The target is a TusA family sulfurtransferase from Photobacterium: MEIPKLDLTDTRCPLALLMAKRTCRQLKAGQPLEIHICDTGSRKDIPRYLLNHGFQVHIQSDNPQLLVITVTRRL

The starting antibody Fv, numbered sequentially along each chain: VH: QVQLQQSGPRLVRPSQTLSLTCAISGDSISTSDYFWSWIRQSPSRGLEWLGRTYYEDTWDNDYAVSVKSRITVNPDTSRNQFTLQLNSVTPEDTALYYCAREVIEGNVLVGYYWGQGTLVTVSS VL: QSALTQPASVSGSPGQSITISCTGTSSDVKDLDNVSWYQQHPDKAPKVLLYDVSKRASGVSSRFSGSKSGNTASLTISGLQAEDQADYHCSSYLGSFREVFGGGTKLTVL

All structures and binding outcomes here are computed, with no measured affinities behind them.

## Variant 1

VH Y54 hydrogen-bonds to target K21, while VH V108 and VL G95 graze target P14 and D45, respectively. What follows from Y to Q at VH 54, V to M at VH 108 and G to K at VL 95?

Prediction: A large loss is computed against the start, with no reliable pose. Lysine may crowd the space glycine leaves, though no substitution is isolated.

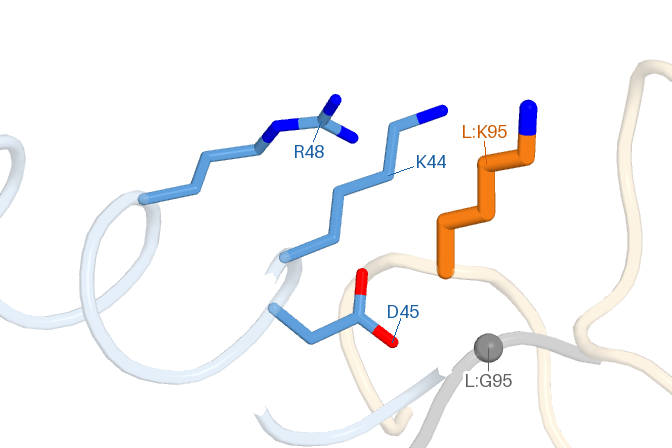
G to K at VL 95 is shown with target K44, D45 and R48 (old side chain gray, new orange, target blue). Throughout, dashed lines are the polar contacts of just the one model drawn; the description keeps to bonds found in a majority of the models.

## Variant 2

VH E105, in CDR-H3, has no lasting target contact. Does E to L at position 105 matter?

Prediction: The variant is predicted to bind more weakly than the start. Its placement is uncertain, and contacts do not explain why.

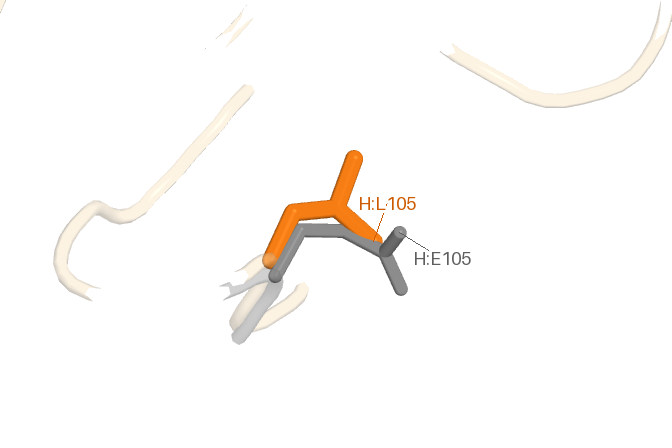
E to L at VH 105 is overlaid on the earlier pose, with no target residue nearby.

## Variant 3

In CDR-L1, D33 rests against target R12 and N34 hydrogen-bonds to the target C13 backbone. How do D to E at VL 33, N to Y at VL 34 and G to K at VL 95 fare?

Prediction: They are computed to be strongly unfavorable, leaving no dependable pose. The larger side chains may not fit.

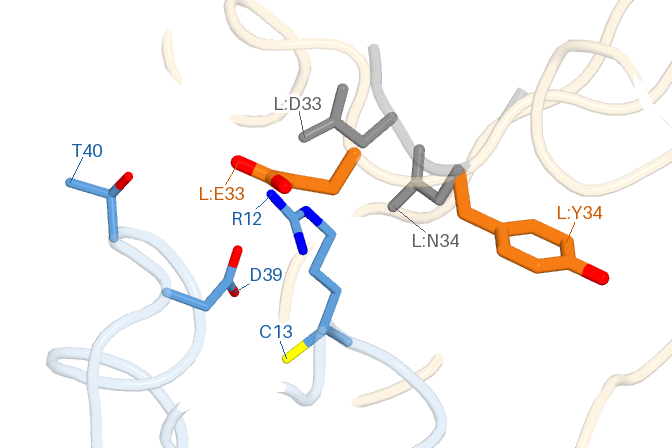
D to E at VL 33 and N to Y at VL 34 are overlaid near target R12, C13, D39 and T40.

## Variant 4

VH E56 pairs with target R22, VH I104 touches target L15 and L18, and VL S96 meets target L17 and D45. What comes of E to D at VH 56, I to F at VH 104 and S to Y at VL 96?

Prediction: A predicted gain makes this the current lead. D56 forms salt bridges with both target R22 and R25, F104 adds target P14, and Y96 reaches target R48, Y49 and N52. Better charge pairing and broader nonpolar contact may each contribute.

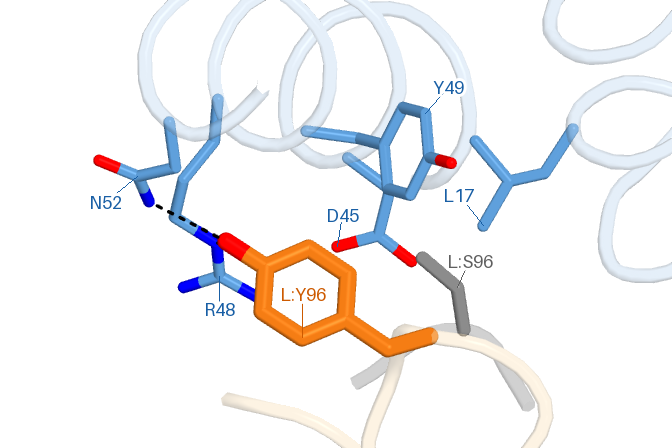
S to Y at VL 96 appears with target L17, D45, R48, Y49 and N52.

## Variant 5

VH V108 only brushes target P14. What does V to A at position 108 do?

Prediction: Computed binding is essentially unchanged, so the current lead stays. A108 makes no steady contact, and hydrogen bonds are both gained and lost elsewhere. The valine seems to contribute little.

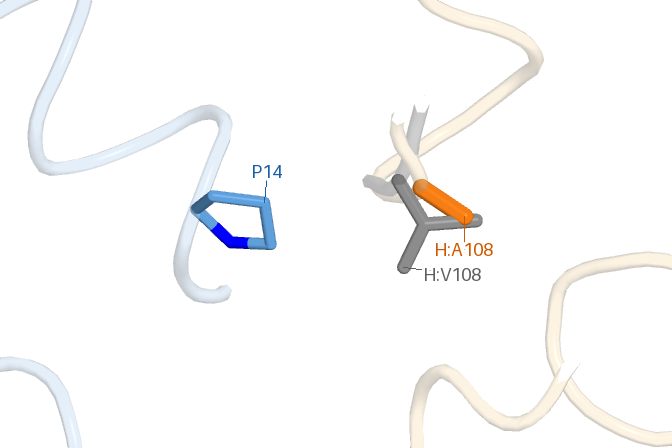
V to A at VH 108 appears with target P14.

## Variant 6

VL Y93, in CDR-L3, lies against target P14. How does Y to R at position 93 fare?

Prediction: Binding is predicted to be much weaker, and the pose is unresolved. A flexible, charged side chain probably covers proline less well than an aromatic ring.

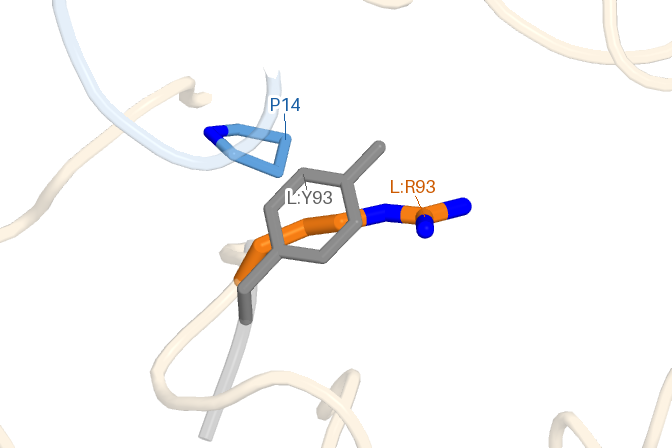
Y to R at VL 93 is overlaid beside target P14.

## Variant 7

VH D60 pairs with target K21 and R25, VH N107 hydrogen-bonds to the target backbone at R12 and L15, and VL D33 also contacts R12. What about D to E at VH 60, N to D at VH 107 and D to F at VL 33?

Prediction: The predicted loss is large, with no trustworthy pose. Changing two partners of target R12 together may be responsible.

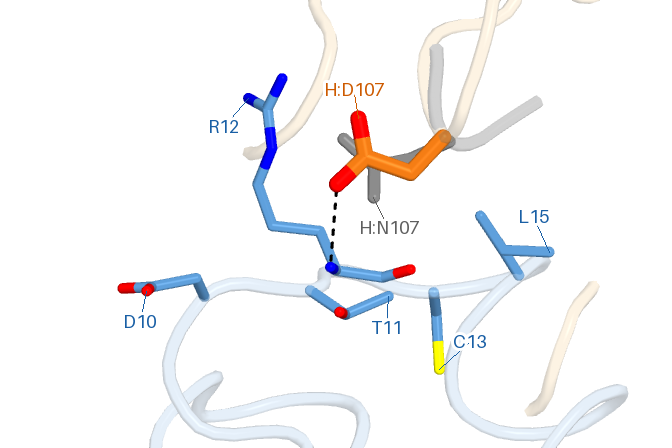
N to D at VH 107 appears with target D10, T11, R12, C13 and L15.

## Variant 8

VL G95 lightly touches target D45 and R48. What is the effect of G to S at position 95?

Prediction: It is computed to be strongly unfavorable. Serine hydrogen-bonds to target D45, but VH N107 loses its backbone bond to target L15. The loop may need glycine's size or flexibility, consistent with both lysine variants.

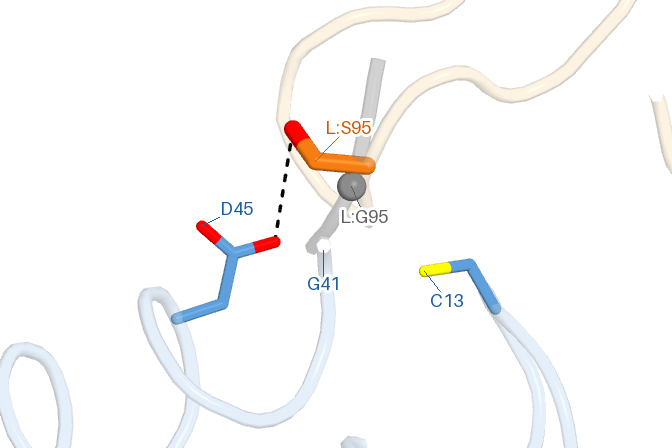
G to S at VL 95 appears with target C13, G41 and D45.

## Variant 9

VH D56 pairs with target R22 and R25, VH E105 has no steady partner, and VL Y96 contacts target R48, Y49 and N52. What follows from D to E at VH 56, E to R at VH 105 and Y to S at VL 96?

Prediction: A large loss is predicted. E56 lacks the R25 salt bridge, S96 returns to target D45, and VH F104 and N107 lose contacts. R105 has no steady partner either, so any effect is probably indirect.

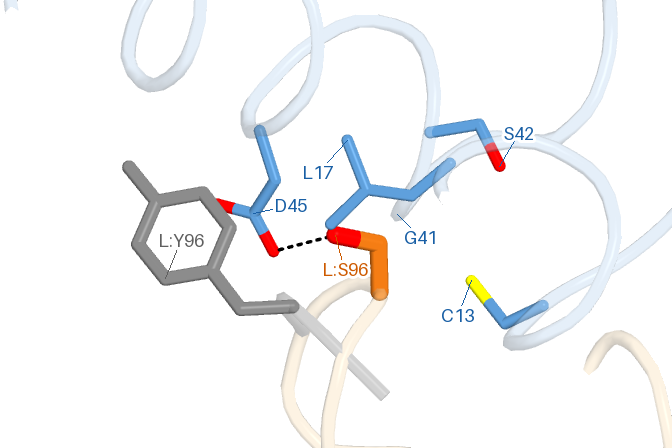
Y to S at VL 96 appears with target C13, L17, G41, S42 and D45.

## Variant 10

VH D60 bridges target K21 and R25, VL S27 lacks stable contact, and VL D28 grazes target R48. How do D to Y at VH 60, S to Y at VL 27 and D to E at VL 28 fare?

Prediction: The variant is predicted to bind far more weakly and cannot be placed reliably. Removing an acid from two basic partners is a plausible cause.

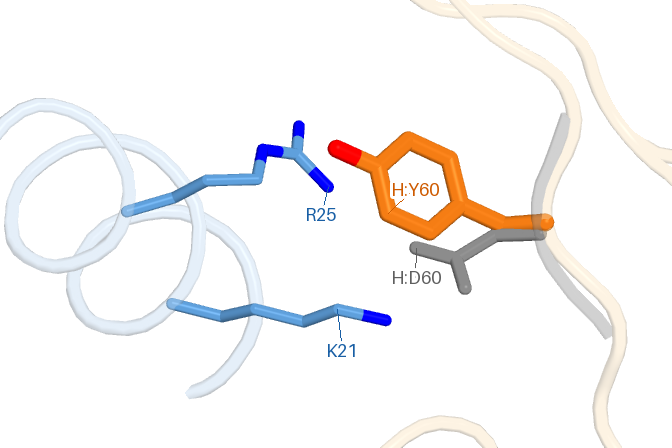
D to Y at VH 60 is overlaid near target K21 and R25.

## Variant 11

Neither VH S30 nor VL K30 steadily touches the target, while VL Y96 meets target R48, Y49 and N52. What comes of S to T at VH 30, K to E at VL 30 and Y to S at VL 96?

Prediction: The set is computed to be favorable and becomes the current lead. E30 forms a salt bridge with target K44, S96 makes a backbone hydrogen bond with target D45, and T30 has no steady contact. VL Y93 also gains target D45, and VL F97 gains target K21. The charge reversal plausibly helps, but is not tested alone.

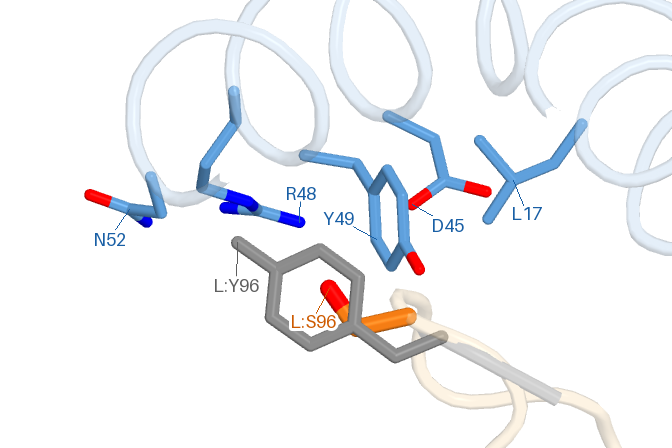
Y to S at VL 96 appears with target L17, D45, R48, Y49 and N52.

## Variant 12

VH F104 covers target P14, L15 and L18, VL E30 pairs with target K44, and VL F97 touches target L17, L18, K21 and Y49. What about F to W at VH 104, E to D at VL 30 and F to M at VL 97?

Prediction: The result is a large predicted loss. W104 keeps the same partners, but D30 loses K44 and sits near the like-charged target D45, while M97 touches only target P14 and L18. Shorter reach and reduced packing may both matter.

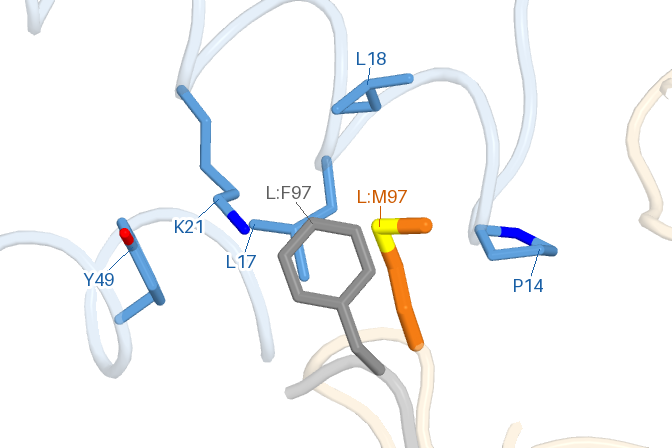
F to M at VL 97 appears with target P14, L17, L18, K21 and Y49.

## Variant 13

VH Y54 bonds to target K21, VH D56 to target R22 and R25, and VH N107 to target R12 and L15. What follows from Y to D at position 54, D to V at 56 and N to E at 107?

Prediction: Much weaker binding is predicted, in a shifted pose. D54 pairs with K21, but V56 forms no salt bridges and E107 trades the backbone bonds for contacts with target T11, L15 and M19. The losses apparently outweigh the additions.

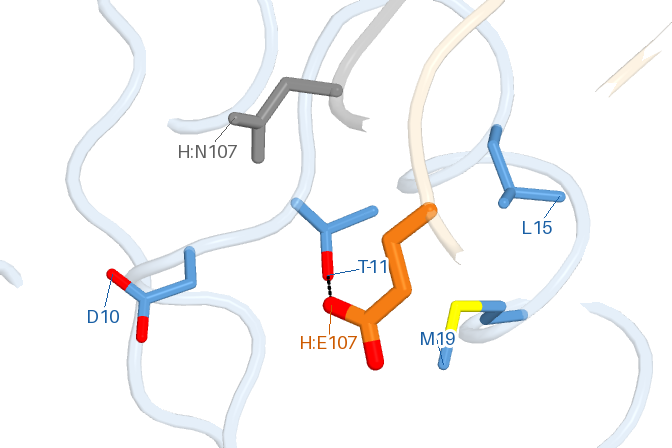
N to E at VH 107 appears with target D10, T11, L15 and M19.

## Variant 14

VH F104 covers target P14, L15 and L18, VL D31 skims target T40 and G41, and VL Y93 contacts target C13, P14 and D45. How do F to R at VH 104, D to S at VL 31 and Y to L at VL 93 fare?

Prediction: They are computed to be strongly unfavorable, with no settled pose. Stripping two rings from the nonpolar patch is the likely cost.

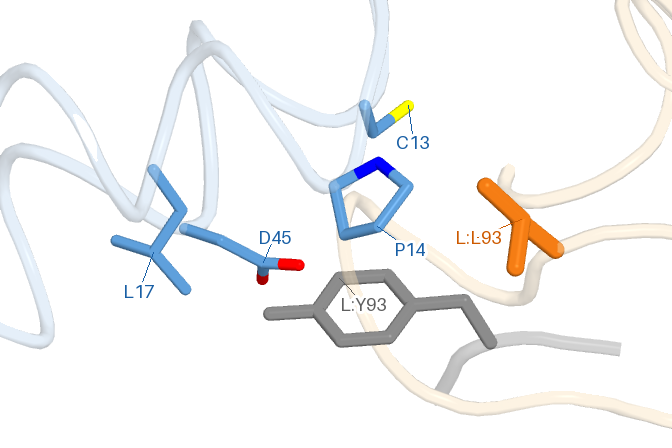
Y to L at VL 93 appears with target C13, P14, L17 and D45.

## Variant 15

VH Y112, in CDR-H3, makes no persistent target contact. What does Y to D at position 112 do?

Prediction: This variant is predicted to bind more tightly and becomes the current lead. D112 has no steady partner either, so contacts leave the gain unexplained.

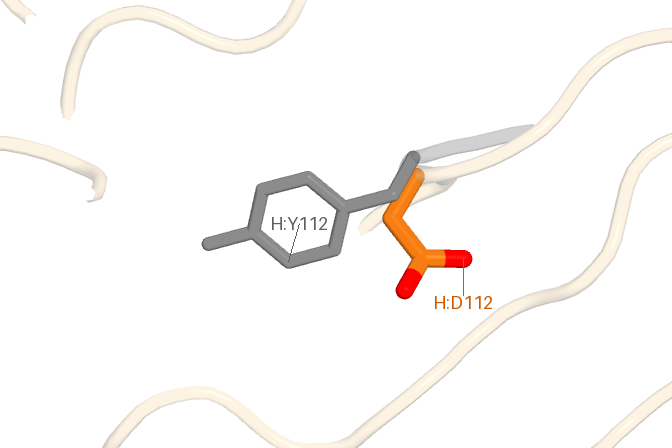
Y to D at VH 112 appears with no target residue nearby.

## What the predictions favor

Variant 15 is the best design overall, with a large predicted gain over the start: VH: QVQLQQSGPRLVRPSQTLSLTCAISGDSITTSDYFWSWIRQSPSRGLEWLGRTYYDDTWDNDYAVSVKSRITVNPDTSRNQFTLQLNSVTPEDTALYYCAREVFEGNVLVGDYWGQGTLVTVSS VL: QSALTQPASVSGSPGQSITISCTGTSSDVEDLDNVSWYQQHPDKAPKVLLYDVSKRASGVSSRFSGSKSGNTASLTISGLQAEDQADYHCSSYLGSFREVFGGGTKLTVL

It carries S to T at VH 30, E to D at VH 56, I to F at VH 104, Y to D at VH 112 and K to E at VL 30.

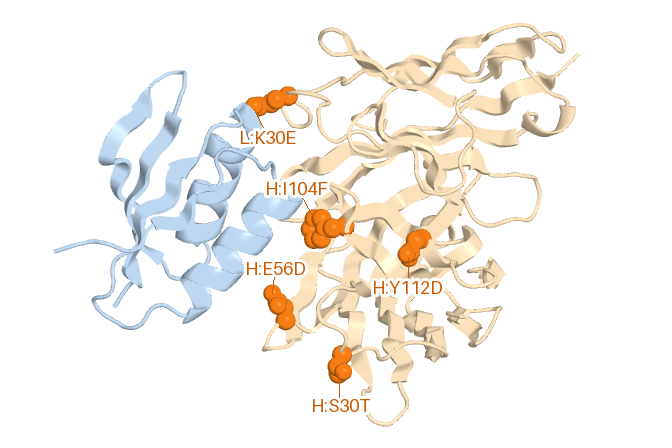
The final complex shows the target in pale blue, the binder in pale orange and side chains that differ from the start as orange spheres.

The predictions favor aromatic rings over the target's nonpolar helical patch of P14, L15, L17 and L18, supplied by VH F104, VL Y93 and VL F97. Around it, they favor acids facing basic residues: VH D56, D57 and D60 against target K21, R22 and R25, VL E30 against target K44, and VL D52 against target R12. Neutral polar residues complete the interface, with VH N107 bonding to the target backbone, VH Y54 to target K21, and VL Y93 and S96 to target D45.

Single substitutions argue against replacing VL G95, putting arginine at VL 93 or putting leucine at VH 105. Combined substitutions suggest, less firmly, avoiding a charge at VH 104 or 107, loss of the CDR-H2 acids, a shorter acid at VL 30 and loss of the ring at VL 97.